Antibody variants against an MmcQ/YjbR family DNA-binding protein from Maricaulaceae

Target sequence: MHKDLPELIAYALTLPEASEHHPWGDIAIKVGGKKTFVFMSGGRSGTGCAITAKLPESGQAVLSVHEFASPAGYGLGKSGWVYACFEEGEDAPVELLKGWIDESWRAIAPKALVKAFSAGVQPR

Starting Fv, numbered sequentially along each chain (H: heavy, L: light; target residues carry no prefix): VH: EVQLVQSGAEVKKPGASVKVSCKASGYTRTNGIVSWVRQAPGQRLEWMGYIVWLDDYTKYNEKFTGRVTITRDTSASTAYMELSSLRSEDTAVYYCARQPSPPGPNDDDDFNYWGQGTLVTVSS VL: DIQMTQSPSSLSASVGDRVTITCRASQDDLFFLNWYQQKPGKAPKLLLYYADSLQSGVPSRFSGSGSGTDYTLTISSLQPEDFATYFCQQHDLDYLTFGGGTKVEIK

Computed backbone of the complex, before any changes:
């Protein structure tokens, strides 16, 4: 497992109603046990850090700025999903990718859940 | 030319087991899955399970729990499905299929090959 | 789990007709929706994946649309080789489920 992948998985699981699932033996994190908001794997090599997330707000900028990002395959790119993979020996930009996880969760989670979570974080 | 060739038709008695083979020829890809799907006369297609080709991960339809075993032999380019404790309602055509395991990069997901089907008849 | 209700169960049509087939999911949490064509005695053939992406080698007269629970396969101008049974198939990242099929027959 790539050195940065465990931290990203752990981060995704801190989000409200997040749970881990294993399509194809890879990693999918669902919200509410129903809708997947992020996919993670070892990538094509099996030893990398691959992530696929839905980025309706930042996706176009990410795709234009970051060479490591591409539209996700199997038609998902049309729905705003973005793919990136960092090979063994490469540092993943963990703080950036946590931002992708946050955006994807907000895009997919029920509105009431997103609102409740945001209110809990706001200062008095 | 890619072909998936399945083993021949079988006639079985209730309580027996059947093992269907699915051999790939002309196939150079090592990624993706092998799915097993059956179709009883006049019925819809029914998914039985899959095996991930490279790492042996399996997922089964719960309706077959304890009765289905899917395996593969990479050196023989062959997948197998064994169904035990056969009943008359297991009479069907059994198909194997090589399929992608999305999501992934945009260039990973364009193949879908099916075997010719294997008729299994379960009668007393 | 998600059940797929396909309609109609059969239809009769002439060459050149526009044909529309629908699938309805029991829940809106499926992830992939695919369409297959099957001729008697043959294995299924994938036509469309992820609702509206055309499989390589499939003619452009086939198109798909839909989201949530309602999905549609359209054949814009039916050809003689299109008389077959059509199935939708969903994947919710745990299970695969097929619709009951729509038989398209010559009028």
């Amino acid at each position: 497992m790539h050195k940065d992948l465990p931290e990203l998985i752990a981060y995704a699981l801190t989000l409200p109603e997040a749970s881990e699932h294993h399509p194809w033996g890879d990693i999918a994190i669902k919200v509410g046990g129903k809708k997947t908001f992020v996919f993670m794997s070892g990538g094509r090599s099996g030893t990398g850090c691959a992530i696929t997330a839905k980025l309706p707000e930042s996706g176009q900028a990410v795709l234009s700025v970051h060479e490591f990002a591409s539209p996700a395959g199997y038609g998902l790119g049309k729905s705003g999903w973005v793919y990136a993979c960092f090979e063994e020996g490469e540092d993943a930009p963990v703080e950036l990718l946590k931002g992708w996880i946050d955006e994807s969760w907000r895009a997919i989670a029920p509105k009431a859940l997103v609102k409740a979570f945001s209110a809990g974080v706001q200062p008095r | 030319e890619v072909q998936l060739v399945q083993s021949g038709a079988e006639v079985k008695k209730p309580g027996a087991s059947v093992k269907v083979s699915c051999k790939a020829s002309g196939y150079t890809r090592t990624n993706g899955i092998v799915s097993w799907v059956r179709q009883a006369p006049g019925q819809r297609l029914e998914w039985m399970g899959y095996i991930v080709w490279l790492d042996d991960y399996t997922k089964y339809n719960e309706k077959f729990t304890g009765r289905v075993t899917i395996t593969r032999d990479t050196s023989a380019s062959t997948a197998y499905m064994e169904l035990s404790s056969l009943r008359s309602e297991d009479t069907a055509v059994y198909y194997c299929a090589r399929q992608p395991s999305p999501p992934g990069p945009n260039d990973d997901d364009d193949f879908n090959y099916w075997g010719q089907g294997t008729l299994v008849t379960v009668s007393s | 789990d998600i059940q797929m209700t396909q309609s109609p169960s059969s239809l009769s049509a002439s060459v050149g007709d526009r044909v529309t087939i629908t699938c309805r999911a029991s829940q809106d949490d499926l992830f992939f929706l695919n369409w297959y064509q099957q001729k008697p005695g043959k294995a299924p053939k994938l036509l469309l994946y992820y609702a509206d992406s055309l499989q390589s080698g499939v003619p452009s007269r086939f198109s798909g649309s839909g989201s949530g629970t309602d999905y549609t396969l359209t054949i814009s101008s039916l050809q003689p080789e299109d008389f077959a049974t059509y199935f939708c198939q969903q994947h919710d990242l745990d299970y695969l489920t097929f619709g009951g099929g729509t038989k398209v027959e010559i009028k």

All structures and effects here come from comparing computed predictions, and none has been measured.

1. Would you keep the L:H91D variant or drop it? Result: drop it; predicted binding suffers. In CDR-L3, L:H91 rests against W24 on a target loop, whereas aspartate only grazes it. L:F32 and L:L93 pick up contact with W24, but the H:P102 backbone loses its hydrogen bond there. A small charged group is probably a poor substitute for a ring beside this tryptophan.

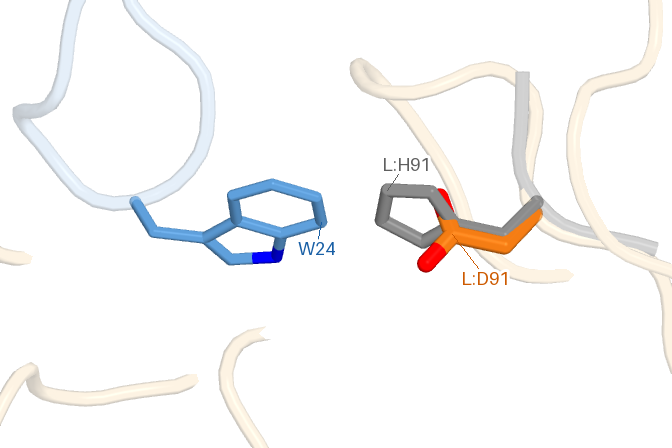
L:H91D beside W24, with the old side chain gray, the new one orange and target residues blue. Only one of the repeated predictions is pictured each time, with dashes for its possible hydrogen bonds; the text follows the consensus of the predictions, so the two can differ.

2. Judge the L:Y50H variant: does binding to the target drop? Result: yes, the prediction falls. L:Y50, in CDR-L2, lies against G75 and L76. Histidine keeps both contacts and adds a hydrogen bond to the G75 backbone, so the contacts do not explain the decline. Perhaps tyrosine's larger ring covers this surface better.

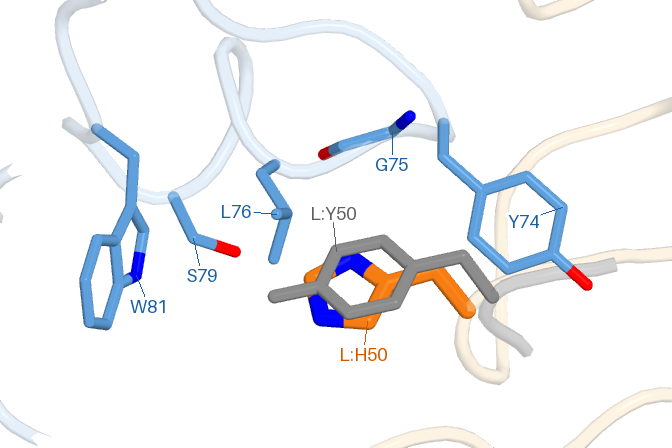
L:Y50H with target residues Y74, G75, L76, S79 and W81.

3. Can H:G104A+L:Y49F+L:Y50V+L:S53G out-bind the parent sequence? Result: no, it is predicted to fall far short. Alanine at H:104 preserves the backbone hydrogen bond with G73, and phenylalanine at framework position L:49 still meets Y74, adding G75. Valine at L:50 trades G75 for Y74. Glycine at L:53 gives up serine's hydrogen bond to K78, while the L:D52 salt bridge to K78 and the H:P102 bond to W24 also disappear. Releasing K78 may contribute, but no mutation can be singled out.

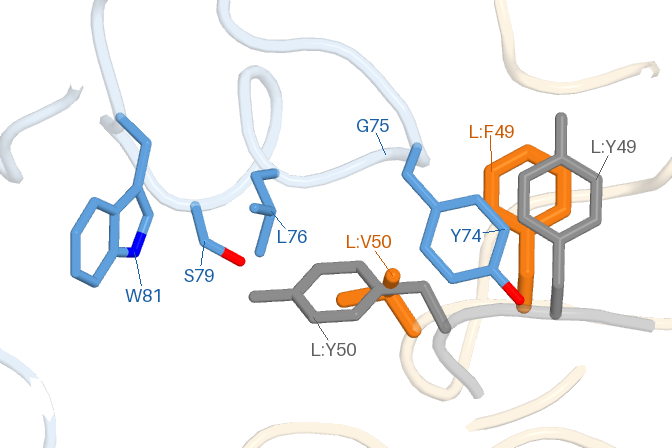
L:Y50V and L:Y49F with target residues Y74, G75, L76 and W81.

4. Is H:P103N+H:N106H+L:Y50L one to keep? Result: drop it; modelled binding suffers badly. In CDR-H3, H:P103 sits on the strand residues F39 and T52. Asparagine keeps F39 and hydrogen-bonds to D26, but leaves T52. H:H106 settles against P71, which asparagine only brushed, and L:L50 retains G75 and L76. Hydrogen bonds from H:Y50 and H:P102 to W24 vanish, as does the K78 salt bridge. Losing proline's rigidity could be part of the cause.

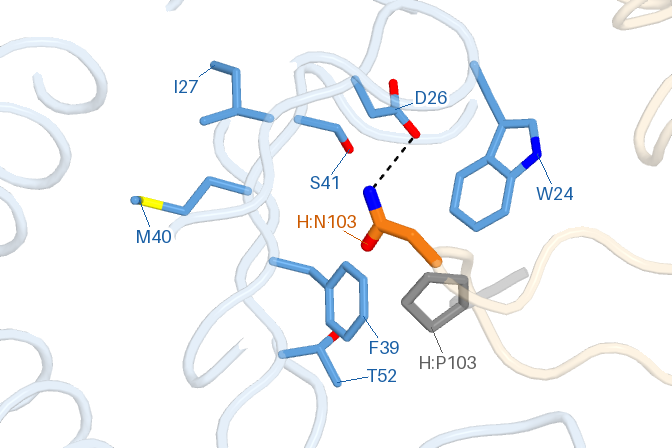
H:P103N with target residues W24, D26, F39 and T52.

5. Does binding drop with H:P100G+H:P103V+L:F31V? Result: yes, the computed drop is steep. In the parent sequence, H:P100 touches Y74, H:P103 touches F39 and T52, and L:F31 of CDR-L1 nestles against F39, L76 and W81. The variant cannot be placed reliably on the target, so its contacts are unknown. Removing prolines and an aromatic ring together plausibly loosens CDR-H3 and shrinks the hydrophobic contact surface.

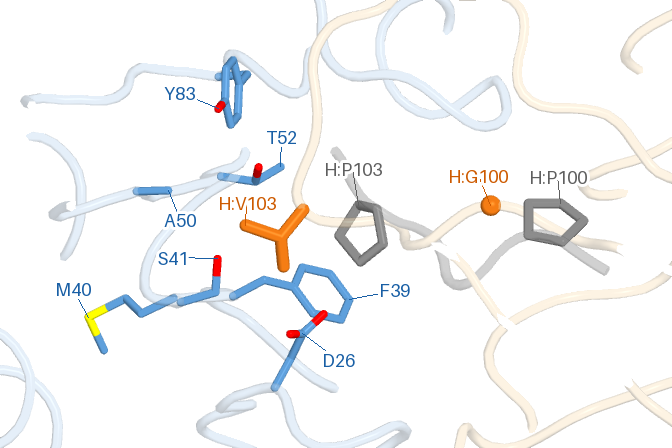
H:P103V and H:P100G, with target residues including F39, T52 and Y83.

6. Can H:P102Y beat the parent sequence? Result: no, its prediction is far worse. The proline lies against W24 and Y74, its backbone hydrogen-bonded to W24. Tyrosine abandons both, reaching F39, S41 and Y83 and hydrogen-bonding to T52. Neighboring H:P103 changes its contacts, and the K78 salt bridge breaks. The bulky ring appears to reseat a loop that proline fits well.

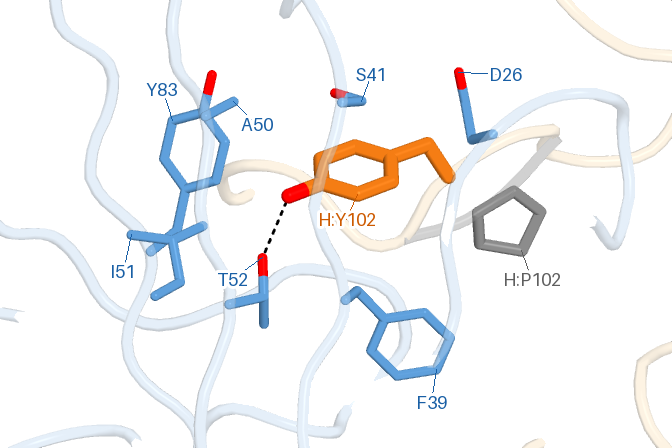
H:P102Y with target residues F39, S41, T52 and Y83.

7. Would you keep H:L54R or drop it? Result: keep it; predicted binding improves, and this becomes the parent sequence. Leucine at this CDR-H2 position has no lasting contact with the target. Arginine, longer and able to donate hydrogen bonds, reaches the backbone of the loop residue R44. That added anchor probably explains the gain, even though both side chains are positive.

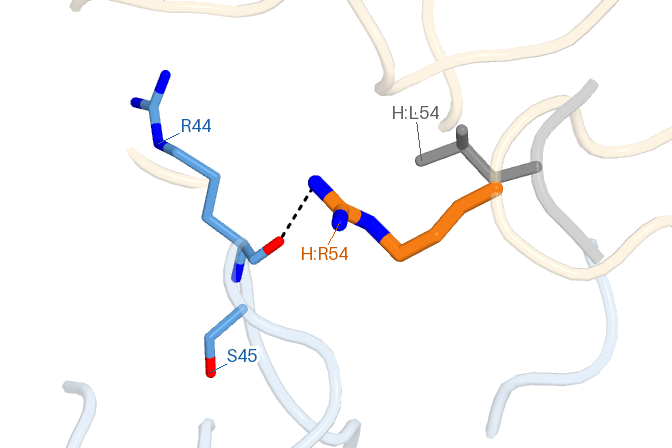
H:L54R with target residues R44 and S45.

8. Judge H:S101H+H:G104F+L:H91D+L:D94E: does binding drop? Result: no, it climbs in the prediction, and all these mutations carry forward. Histidine at H:101 keeps serine's contact with W24 and adds a hydrogen bond to D26. Phenylalanine at H:104 preserves glycine's backbone bond with G73 while laying its ring against G43, R44 and Y83. The backbones of H:P103 and H:P105 gain bonds to G73 and R44 respectively, though H:P102 loses its bond to W24. L:D91 leaves W24, which L:F32 now touches, and L:E94 newly skims H21. Since L:H91D was unfavorable alone, the CDR-H3 mutations are the likelier source of the gain, though neither is isolated.

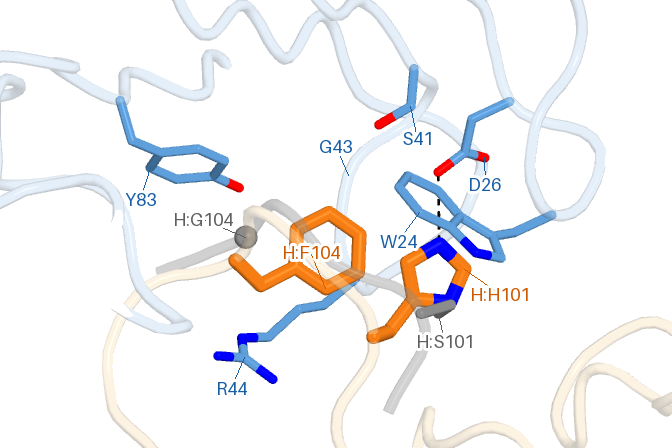
H:G104F and H:S101H with target residues W24, D26, G43, R44 and Y83.

9. Can H:R54G+H:F104Q+H:D107G out-bind the new parent sequence? Result: no, it is expected to fall short. Glycine at H:54 forfeits hydrogen bonds to the G43 and R44 backbone. Glutamine at H:104 keeps G73 and Y83 but loses G43 and R44, and glycine at H:107 removes a salt bridge with R44. Every mutation withdraws from the same target loop, suggesting that it matters, although their shares cannot be separated.

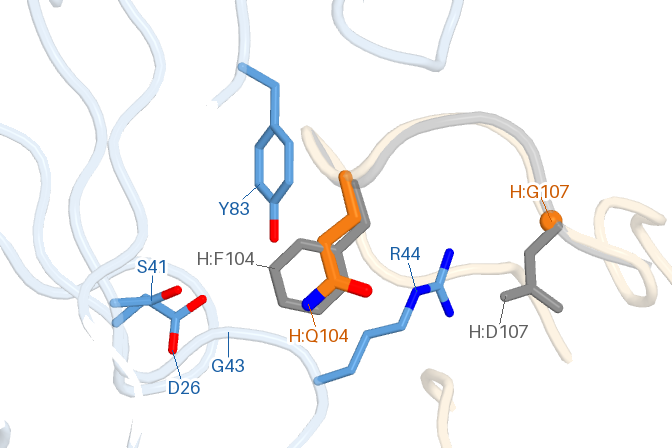
H:F104Q and H:D107G with target residues G43, R44 and Y83.

10. Should H:D55S+H:N106A+H:D107E stay or go? Result: keep it; modelled binding improves, making this the parent sequence. Neither residue at H:55 engages the target consistently. Asparagine at H:106 skims R44 and G73, and alanine skims only G73. Glutamate at H:107 retains the R44 salt bridge and, being a carbon longer than aspartate, also lies against the arginine. That is the clearest change, but the credit belongs to the set.

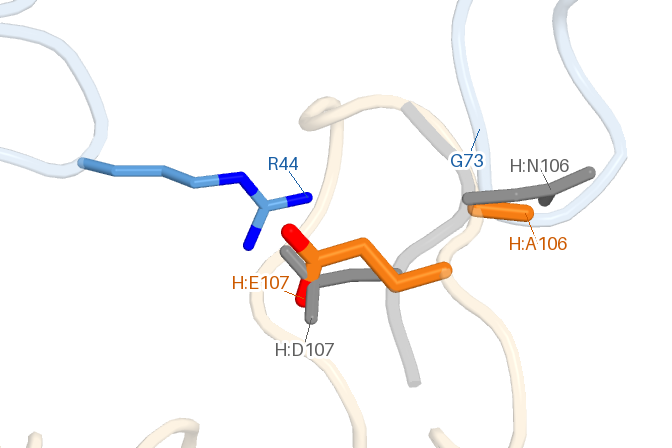
H:D107E and H:N106A with target residues R44 and G73.

11. Does binding to the target drop with H:N112I? Result: no, the prediction holds steady, and the parent sequence stays. Near the end of CDR-H3, asparagine hardly reaches Y74. Isoleucine makes nonpolar contact with it, and L:N34 gains a hydrogen bond to the same tyrosine. These additions bring no evident benefit, perhaps because Y74 is already well surrounded.

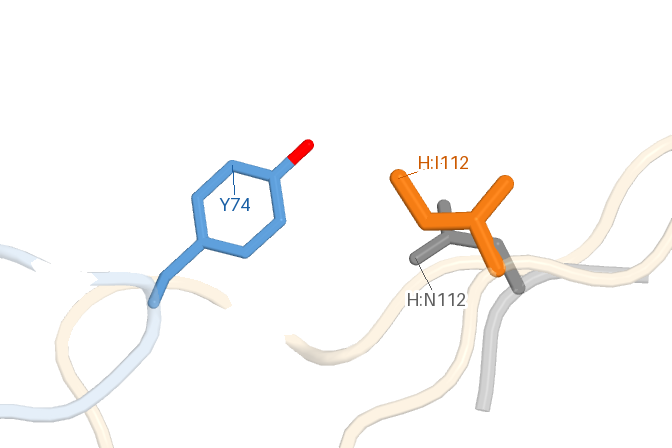
H:N112I with target residue Y74.

12. Can H:R54N+H:Q99V+L:S53Y outdo the parent sequence? Result: no, it is computed to trail by a wide margin. The shorter asparagine at H:54 loses the R44 backbone bond and the contact with S45. H:V99 gives up glutamine's faint touch on Y74, while L:Y53 presses on G75 and K78, which serine only grazes. CDR-H3 seems to shift: H:F104 leaves G43 and R44, and H:P103 loses its G73 bond. New links, including an H:D108 salt bridge to R44, apparently cannot compensate.

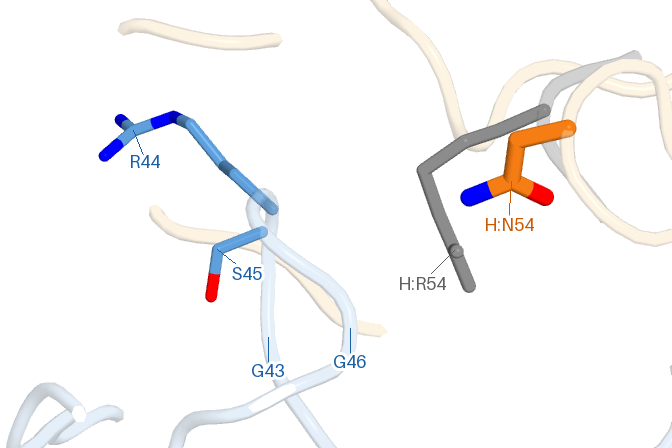
H:R54N with target residues G43, R44, S45 and G46.

13. Would you keep L:L93R or drop it? Result: drop it; predicted binding suffers heavily. This CDR-L3 leucine fits against P23, W24, T36 and F39. Arginine loses T36, the neighboring L:D92 backbone loses its hydrogen bond to K30, and H:E107 no longer lies against R44. A long positive side chain probably suits neither this largely nonpolar patch nor the nearby K30.

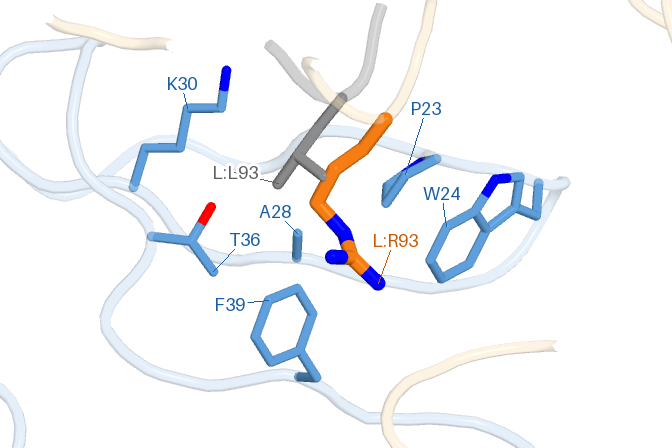
L:L93R with target residues P23, W24, K30, T36 and F39.

14. Judge H:R29F+H:Y57N+H:P103F+L:F31D: does binding drop? Result: yes, sharply, according to the prediction. H:29, in CDR-H1, has no stable contact either way. Asparagine at H:57 only brushes W24 and G25, which tyrosine covered. H:F103 keeps F39 and T52 and adds L76, but its backbone bonds to T52 instead of G73. Aspartate at L:31 surrenders T36, F39, L76 and W81. Salt bridges among the CDR-L1 aspartates and target lysines reshuffle, and H:Y50 loses its W24 bond. The lost aromatic contacts are plausible causes, though none is tested alone.

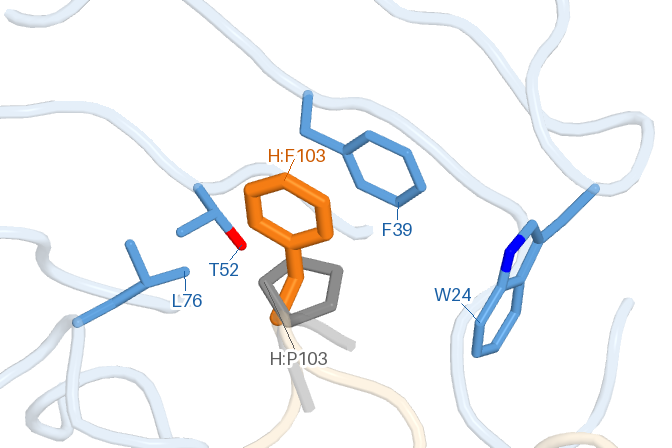
H:P103F with target residues W24, F39, T52 and L76.

The best design is therefore variant 10, predicted to bind far better than the start, with a confidently modelled interface. It carries H:L54R+H:D55S+H:S101H+H:G104F+H:N106A+H:D107E+L:H91D+L:D94E.

Final Fv: VH: EVQLVQSGAEVKKPGASVKVSCKASGYTRTNGIVSWVRQAPGQRLEWMGYIVWRSDYTKYNEKFTGRVTITRDTSASTAYMELSSLRSEDTAVYYCARQPHPPFPAEDDDFNYWGQGTLVTVSS VL: DIQMTQSPSSLSASVGDRVTITCRASQDDLFFLNWYQQKPGKAPKLLLYYADSLQSGVPSRFSGSGSGTDYTLTISSLQPEDFATYFCQQDDLEYLTFGGGTKVEIK

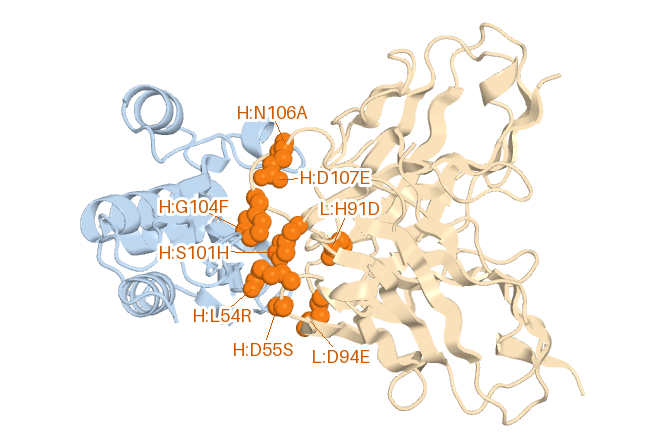
The final complex, with the target pale blue, the binder pale orange and side chains that differ from the start as orange spheres.

What does this target want? The predictions favor a mostly nonpolar, ring-rich center. H:I33, H:Y50, H:V52 and H:Y57 gather around W24, proline at H:102 spans W24 and Y74, and proline at H:103 meets F39 and T52. On the light chain, they favor tyrosine at L:50 over G75 and L76, phenylalanine at L:31 against F39, L76 and W81, and leucine at L:93.

At the R44 loop, they favor a long hydrogen-bond donor, arginine, at H:54. They also favor an aromatic ring at H:104 and glutamate at H:107, plus histidine at H:101 toward D26, although these are supported only in combinations.

The predictions argue against replacing the CDR-H3 prolines, putting charge into the nonpolar contacts at L:93 or L:31, substituting L:Y50, and shortening the side chains that reach the R44 loop.